Designing an antibody against a cupin domain protein

A methionine in a loop of the cupin type-2 domain-containing protein from Parahaliea mediterranea marks this site, touching both chains of the starting antibody Fv. All structures and binding changes here are computational predictions, not experimental observations.

Target: MCSLDEIKERLTGEPVEYLEFMRLPSLSCGLYRLGKGSNDMQSPHDDDEVYYVLEGHAMMEIGGERKSVGPGSIVFVGATESHSFFEIDEDMLLLVFFAAASPLVQDSKSRATRYDRFRREAPN

Starting antibody: VH: QVQLQQSGAELAKPGASVNLSCKASGYTSTDYRIHWVKQRPGQGLEWIGYIYLDHGVASYNQQFKDKATLTADKSSSTAYMQLSRLTYEDSSVYYCARLLGNQPGRGISEIVWGTGTTVTVSS VL: DVLMTQIPLSLPVSLGDQASISCRSSQNLNASMGFNFFEWYLQKPGQSPKLLIYKVSNRYSGVPDRFSGSGSGTDFTLKISRVEAEDLGVYYCFQSIYTPLTFGSGTKLEIK

In silico complex, binder last:
């Protein structure tokens, strides 16, 4: 067990920084810092991903949809789906969770079905 | 292998507009960003912006936001750049490119540059 | 905008010489291990740029081991241990931490 404050103390304050604090065969977790005005030019990847915004404000692009994000925003990105943060107007700090995609799920629609089940449990 | 095929040379008058194209072909890729880069004769490289081929969202260098308009046609895998209100300073070679992403160790990515399109602005 | 200043602007060499090119940024470009924020390109006459080095020091596929990159913060260096004719052209550094993305001013490697 570790606290967010303990993990944050390990950040060096670099303009763009990723600090992985947990790695398991099926799941990894890290703390992602994106300085104001920085570039989050990500290539699509093979893991499902969840962002939880702790601090800062930016725009988020996922598959052509743009939304503003700020503290408390939770964003799911399916494996291979294009995404980036942009218009980063304050220093951003995010929790990031990476999970291996199921071997039986080969497209983003199937992953979205898992996401839809999760979303149905949350108040809307 | 991904290839980027750029449209042919353009000759235009001051005040006109031109449309440049960049067609992506090759193996299937999930990295859909196409960057545009300007190079004036004998000069360095300037980043204009990028566009996602899959959904057409663009990001611009502010210096070019009133000069360049990026669009995309997913069905033909083609990115377009319109240059408007041309001046002699717009005479350049314009490259399209797939550049490496800046996050570590994620997915498969390949760098590819087009051969460039020469735009000449002359009265 | 991040200004990328290269020194020298022109570097005349004899074949077989060691060459060293500096790139200085107007802002700190450091990022965590593994991030690709800094690249070196070579552009030969009449050609599009070709990637040599990414992540400060990683050679791209097919790039000979006579090329090496180093640096951190605001100061970065490209070295060529023994210049060959095919290495002649203009070298550009490139940063991708801050928008707009910016290239260096360029360094022309040419024969004395």
């Amino acid at each position: 067990m570790c606290s967010l404050d303990e993990i944050k103390e390990r950040l060096t304050g670099e303009p763009v920084e990723y600090l992985e604090f947990m790695r398991l065969p099926s799941l990894s977790c890290g703390l992602y810092r994106l300085g104001k005005g920085s570039n989050d030019m990500q290539s699509p990847h093979d893991d499902d991903e969840v962002y939880y915004v702790l601090e800062g404000h930016a725009m988020m692009e996922i598959g052509g949809e743009r939304k503003s994000v700020g503290p408390g925003s939770i964003v799911f990105v399916g494996a291979t789906e294009s995404h980036s943060f942009f218009e980063i107007d304050e220093d951003m700090l995010l929790l990031v969770f990476f999970a291996a995609a199921s071997p039986l799920v080969q497209d983003s629609k199937s992953r979205a079905t898992r996401y839809d089940r999760f979303r149905r449990e949350a108040p809307n | 292998q991904v290839q980027l095929q750029q449209s042919g040379a353009e000759l235009a008058k001051p005040g006109a507009s031109v449309n440049l194209s960049c067609k992506a072909s090759g193996y299937t890729s999930t990295d859909y960003r196409i960057h545009w880069v300007k190079q004036r004769p004998g000069q360095g490289l300037e980043w204009i912006g990028y566009i996602y081929l899959d959904h057409g969202v663009a990001s611009y260098n502010q210096q070019f936001k009133d000069k360049a308009t990026l669009t995309a046609d997913k069905s033909s895998s083609t990115a377009y750049m319109q240059l408007s209100r041309l001046t002699y300073e717009d005479s350049s070679v314009y490259y399209c490119a797939r550049l490496l992403g800046n996050q570590p160790g994620r997915g498969i990515s390949e760098i590819v540059w087009g051969t460039g399109t020469t735009v000449t602005v002359s009265s | 905008d991040v200004l990328m200043t290269q020194i020298p602007l022109s570097l005349p060499v004899s074949l077989g010489d060691q060459a060293s090119i500096s790139c200085r940024s107007s802002q700190n470009l450091n990022a965590s291990m593994g991030f690709n924020f800094f690249e070196w390109y070579l552009q030969k006459p009449g050609q599009s740029p070709k990637l040599l080095i990414y992540k400060v020091s990683n050679r791209y596929s097919g790039v000979p081991d006579r090329f090496s990159g180093s640096g951190s913060g605001t100061d970065f260096t490209l070295k060529i241990s023994r210049v060959e004719a095919e290495d002649l052209g203009v070298y550009y550094c490139f940063q991708s931490i801050y928008t707009p993305l910016t290239f260096g001013s360029g360094t022309k490697l040419e024969i004395k």

Antibody residues carry HC (heavy chain) or LC (light chain) and are numbered sequentially along each chain. Unlabelled residues, like that methionine, Met41, are the target's. Each mutant is compared with its parent, the best design so far.

Q: How does a mutant with serine in place of HC Arg33, threonine in place of HC Ala58 and tyrosine in place of HC Ser109 compare with the parent?

A: Its predicted binding falls far short. HC Arg33 had rested against Met41 and hydrogen-bonded to the Gln42 backbone, while the HC Ala58 backbone bonded to Arg66. The mutant has no reliable pose to examine.

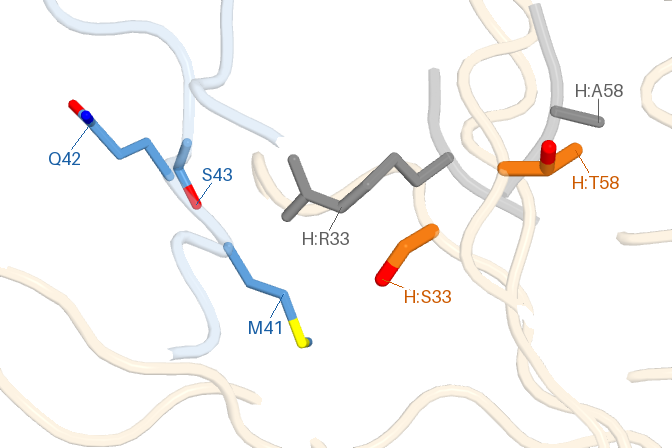
Serine in place of HC Arg33 and threonine in place of HC Ala58, with Met41 and Gln42 (old side chains gray, new orange, target blue). Here and below, any dashes link polar atoms that lie close in one sampled model; the description keeps to bonds found in a majority of the models.

Q: Do tyrosine in place of HC Arg33, glycine in place of HC Ala58 and phenylalanine in place of LC Leu101 strengthen binding?

A: No, predicted binding gets far weaker, again without a dependable pose. HC Arg33 and LC Leu101 both touched Met41, so two new rings may crowd it.

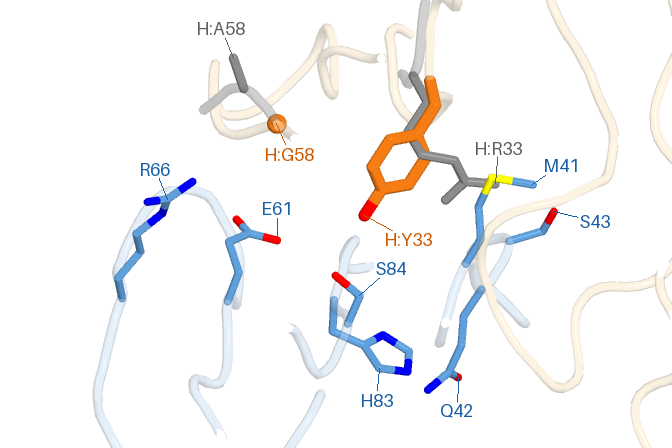
Tyrosine in place of HC Arg33 and glycine in place of HC Ala58, overlaid on the parent's pose with Met41 and Arg66.

Q: Is phenylalanine in place of HC Val57 going to make binding worse?

A: No, it is predicted to bind better, and becomes the parent. The ring keeps valine's contacts with Glu61 and Arg66 and trades Gly64 for Phe86. Reaching that aromatic neighbor probably buries more nonpolar surface.

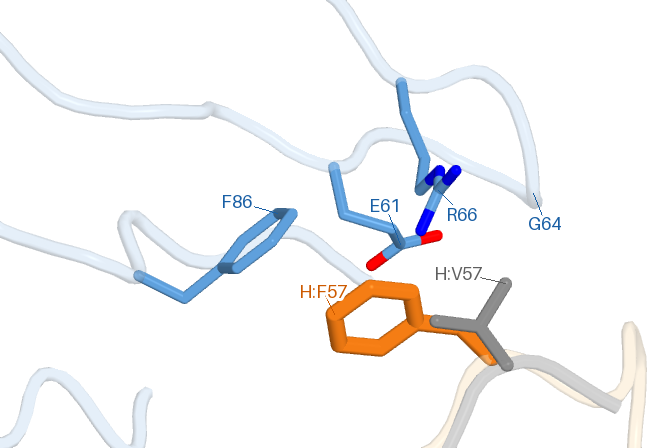
Phenylalanine in place of HC Val57, with Glu61, Arg66 and Phe86.

Q: Should I prioritize lysine in place of HC Asp31?

A: There is no particular reason to, as predicted binding is about unchanged. Lysine still touches Pro44 and adds a bond to the Thr80 backbone, while other contacts come and go. The parent stays.

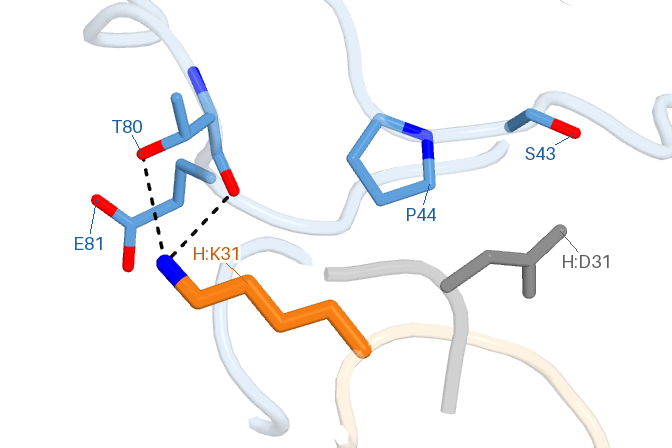
Lysine in place of HC Asp31, with Pro44 and Thr80.

Q: How does the antibody fare with serine in place of LC Asn28, threonine in place of LC Phe35 and tyrosine in place of LC Ser96?

A: Its modelled affinity falls short. The tyrosine reaches Met41, but serine lets go of Pro15, and threonine loses the phenylalanine's contacts with Val16, Tyr18 and Tyr32. Uncovering that hydrophobic patch is a plausible cost.

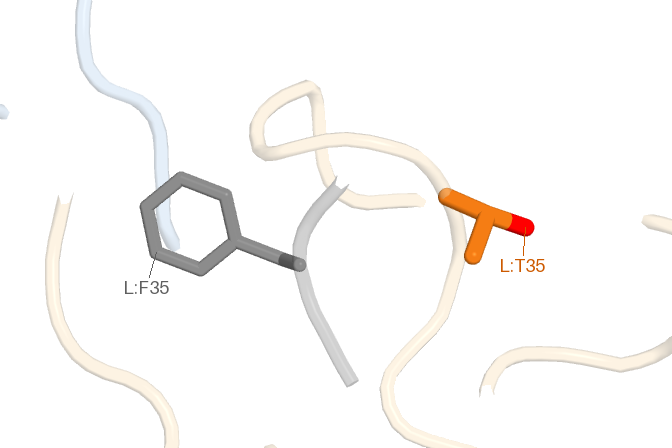
Threonine in place of LC Phe35, with the parent overlaid on the mutant's pose.

Q: Do leucine in place of HC Ser109, aspartate in place of LC Asn28 and methionine in place of LC Ala31 strengthen binding?

A: No, computed binding is far weaker. The old residues respectively bonded to Ser43 and touched Pro15 and Val16. Leucine lacks serine's hydroxyl, but with no trustworthy pose the cause stays open.

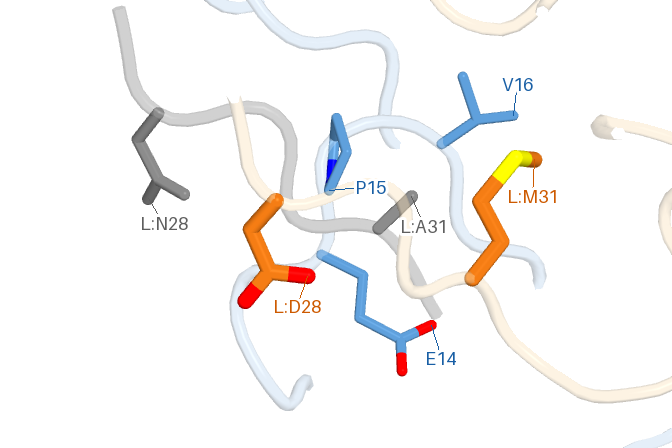
Methionine in place of LC Ala31 and aspartate in place of LC Asn28, with Pro15 and Val16.

Q: Will valine in place of HC Arg33, glutamine in place of HC Asp54 and lysine in place of LC Ser32 make binding worse?

A: Yes, it is predicted to be worse. Valine keeps Met41 but cannot bond to Gln42, and glutamine, like aspartate, only grazes Ser82. Lysine loses serine's bonds to Glu14, Val16 and Tyr18, perhaps because it cannot sit as close.

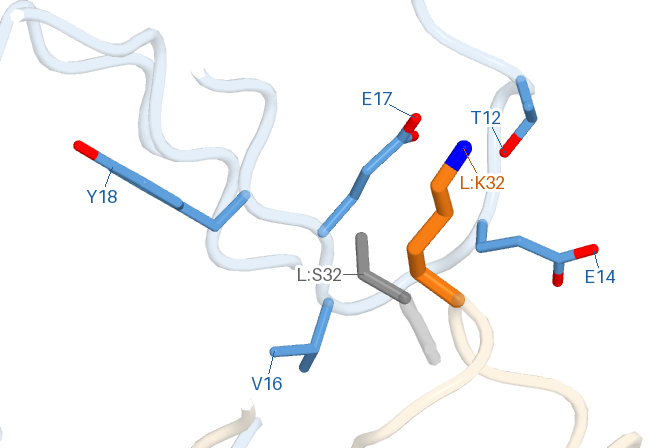
Lysine in place of LC Ser32, with Glu14, Val16, Glu17 and Tyr18.

Q: Should I prioritize lysine in place of HC Arg33?

A: No, predicted binding falls. Lysine merely brushes Asp40, losing both the Met41 packing and the Gln42 bond. Positive charge alone seems insufficient, whereas arginine's flat guanidinium group can both pack and donate hydrogen bonds.

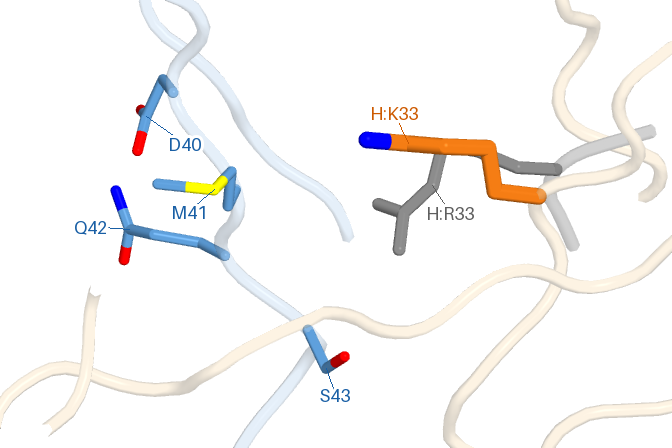
Lysine in place of HC Arg33, with Asp40, Met41 and Gln42.

Q: How does asparagine in place of LC Leu101 compare with the parent?

A: It falls short in predicted affinity. Leucine lay against Asn39 and Met41, while asparagine only bonds to Asn39. The pose shifts and HC His35 also leaves Met41, suggesting that the new bond does not repay the lost packing.

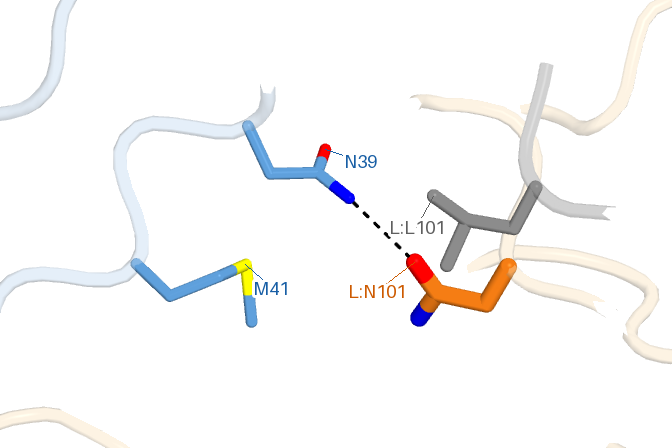
Asparagine in place of LC Leu101, with Asn39 and Met41.

Q: Does tyrosine in place of HC Asp54 strengthen binding?

A: No, modelled binding weakens. Aspartate hardly reached Ser82, and tyrosine finds no lasting partner. Contacts elsewhere are both gained and lost, offering no clear explanation.

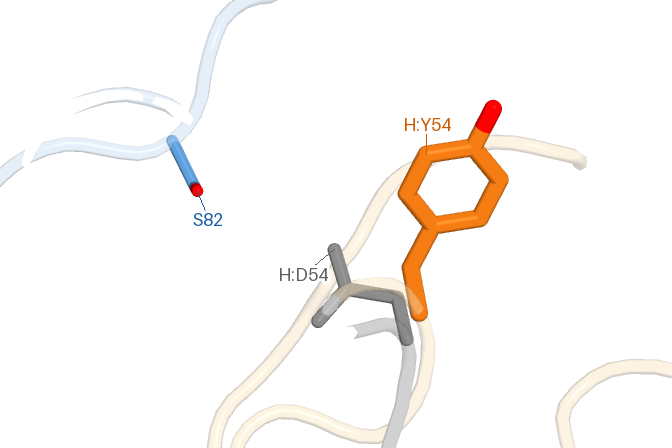
Tyrosine in place of HC Asp54, with Ser82.

Q: Are lysine in place of HC Asp31, tryptophan in place of HC Tyr52 and asparagine in place of HC His55 going to make binding worse?

A: No, predicted binding improves, and all three enter the parent. Where tyrosine touched only Ser82, the larger tryptophan also spans Pro44 and Glu61, hydrogen-bonding to the latter. Asparagine gives up Glu61 but keeps Gly63, Gly64 and Ser82. Lysine, earlier neutral alone, bonds to the Thr80 backbone.

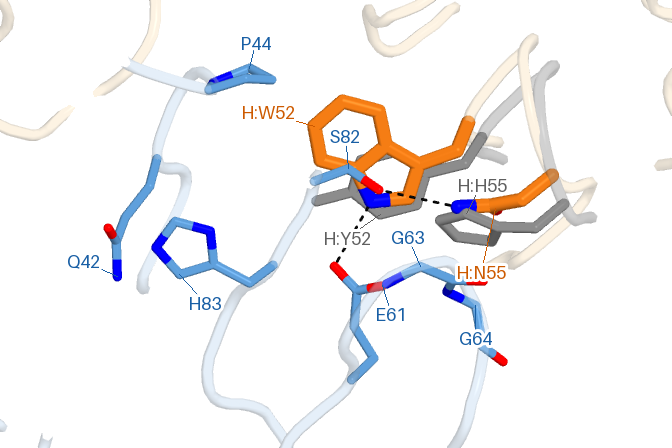
Asparagine in place of HC His55 and tryptophan in place of HC Tyr52, with Pro44, Glu61 and Ser82.

Q: Should I prioritize lysine in place of HC Arg33 with leucine in place of LC Ser96 and isoleucine in place of LC Tyr98?

A: No, expected binding falls sharply. Leucine gains Met41, but lysine exchanges Met41 and Gln42 for a bond to the Asp40 backbone, and isoleucine loses Pro15. Both losses may contribute.

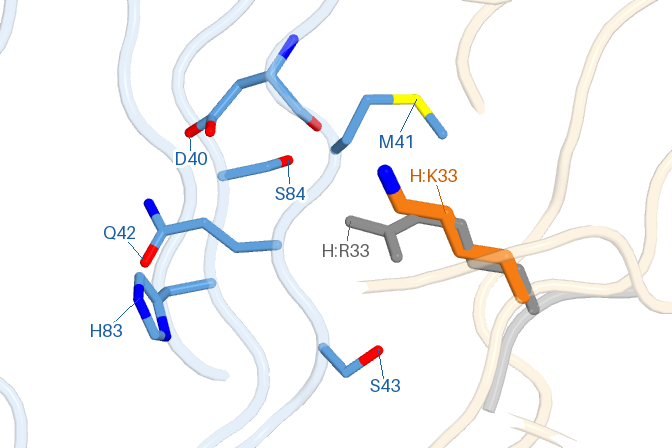
Lysine in place of HC Arg33, with Asp40, Met41 and Gln42.

Q: How does a mutant with serine in place of HC Gly101, glycine in place of HC Gln103 and leucine in place of LC Ile97 compare?

A: It is predicted to outperform the parent, and takes over. Serine adds a bond to Ser43, and leucine preserves isoleucine's contacts. Glycine sheds glutamine's bonds to Tyr32 and Asp40, while HC Pro104 settles against Tyr18 and Tyr32. The loop may fit better, though no single replacement can take the credit.

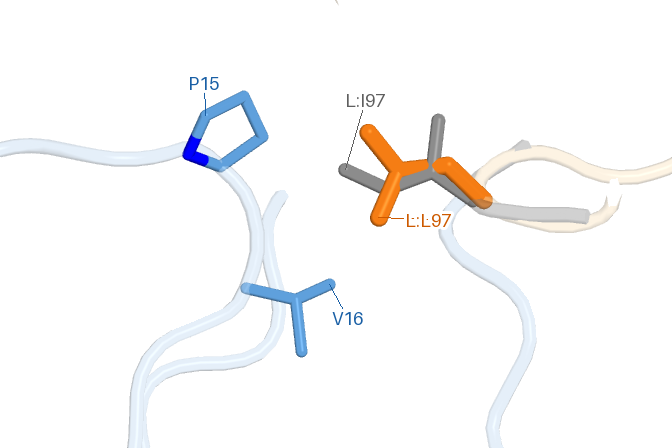
Leucine in place of LC Ile97, with Pro15 and Val16.

Q: Does lysine in place of LC Tyr98 strengthen binding?

A: No, predicted binding gets weaker. Tyrosine lay across Pro15, Gly37 and Ser38, whereas lysine bonds to the Lys36 backbone. A broad ring apparently suits this surface better than a flexible chain.

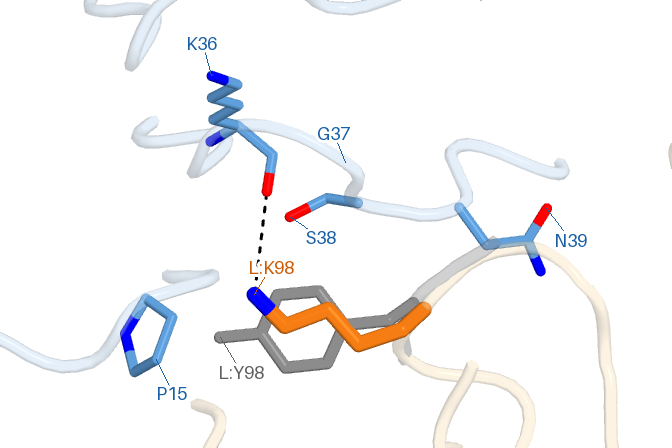
Lysine in place of LC Tyr98, with Pro15, Lys36, Gly37 and Ser38.

Q: Will phenylalanine in place of HC Trp52, isoleucine in place of HC Leu99 and valine in place of LC Tyr98 make binding worse?

A: Yes, far worse by prediction. Phenylalanine touches Ser84 but loses Pro44 and the Glu61 bond, and valine only skims the loop that tyrosine covered. Isoleucine, like leucine, makes little contact, so the other two are likelier causes.

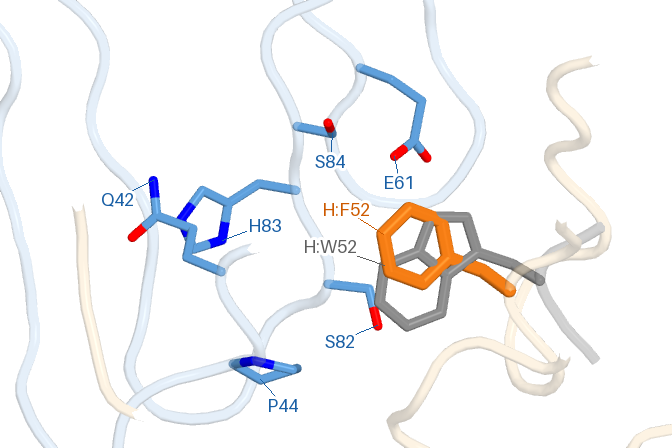
Phenylalanine in place of HC Trp52, with Pro44, Glu61 and Ser84.

Q: Should I prioritize tyrosine in place of HC Arg106 with alanine in place of LC Leu97 and serine in place of LC Thr99?

A: No, computed binding falls. Tyrosine removes a positive charge near Arg23 and gains contacts from Ser43 through Asp46. However, the pose shifts, alanine loses Val16 and serine loses its predecessor's packing against Asn39, which may outweigh those gains.

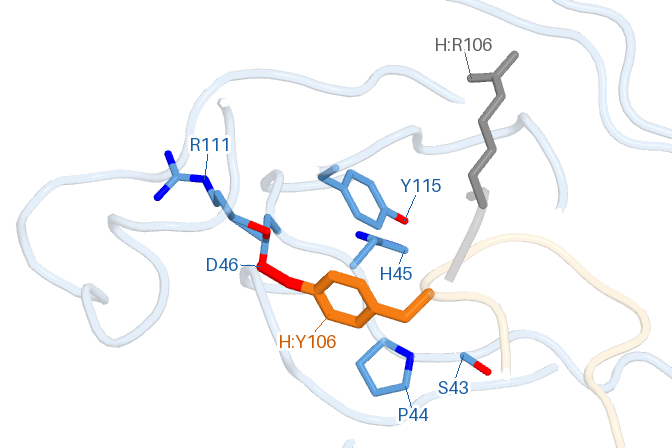
Tyrosine in place of HC Arg106, with His45 and Asp46 and the parent overlaid on the mutant's pose.

Q: How does tyrosine in place of HC Trp52 compare with the parent?

A: Its predicted affinity falls far short. Tyrosine retains Ser82 and the Glu61 bond but, like phenylalanine, misses Pro44. HC Arg33 also loses Gln42, and HC His35 loses Met41. This lone reversal suggests that tryptophan's breadth matters beyond its hydrogen bond.

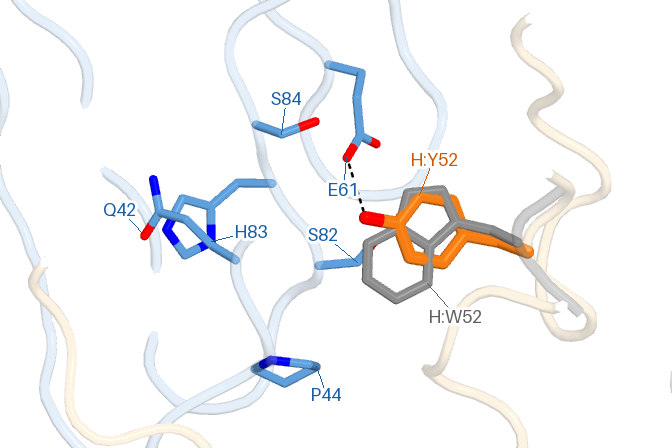
Tyrosine in place of HC Trp52, with Pro44, Glu61 and Ser82.

The best design carries HC Lys31, HC Trp52, HC Asn55, HC Phe57, HC Ser101, HC Gly103 and LC Leu97. It is predicted to bind far better than the starting antibody, through a confidently modelled interface.

Final antibody: VH: QVQLQQSGAELAKPGASVNLSCKASGYTSTKYRIHWVKQRPGQGLEWIGYIWLDNGFASYNQQFKDKATLTADKSSSTAYMQLSRLTYEDSSVYYCARLLSNGPGRGISEIVWGTGTTVTVSS VL: DVLMTQIPLSLPVSLGDQASISCRSSQNLNASMGFNFFEWYLQKPGQSPKLLIYKVSNRYSGVPDRFSGSGSGTDFTLKISRVEAEDLGVYYCFQSLYTPLTFGSGTKLEIK

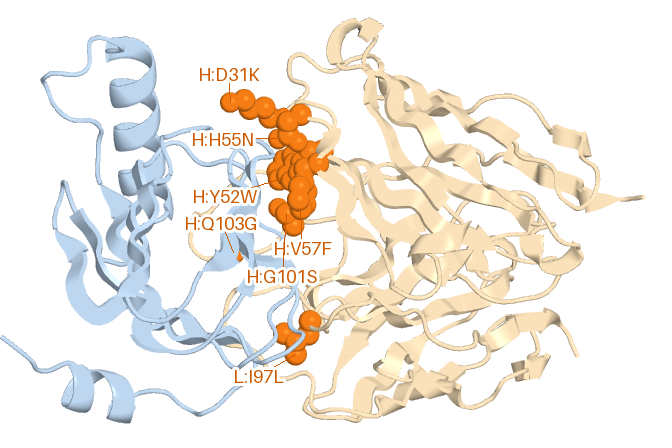
The final complex, with the target pale blue, the antibody pale orange and the changed side chains as orange spheres.

For this target, the predictions favor broad aromatic side chains: HC Trp52 across Pro44, Glu61 and Ser82, HC Phe57 against Phe86, and LC Tyr98 over Pro15, Gly37 and Ser38. Along the methionine's loop, they favor HC Arg33 for Met41 and the Gln42 backbone, with nonpolar LC Leu101 beside Asn39. Single replacements support each of these choices.

With less certainty, because they changed only in groups, the predictions also favor aromatic LC Phe35 and aliphatic LC Leu97 on the Val16 patch, small LC Ser32 alongside it, and HC Ser101 with HC Gly103 in the heavy chain's third binding loop. They argue against shrinking the aromatic residues, treating lysine as a substitute for HC Arg33, putting tyrosine in place of HC Asp54, or trading established packing for an isolated hydrogen bond.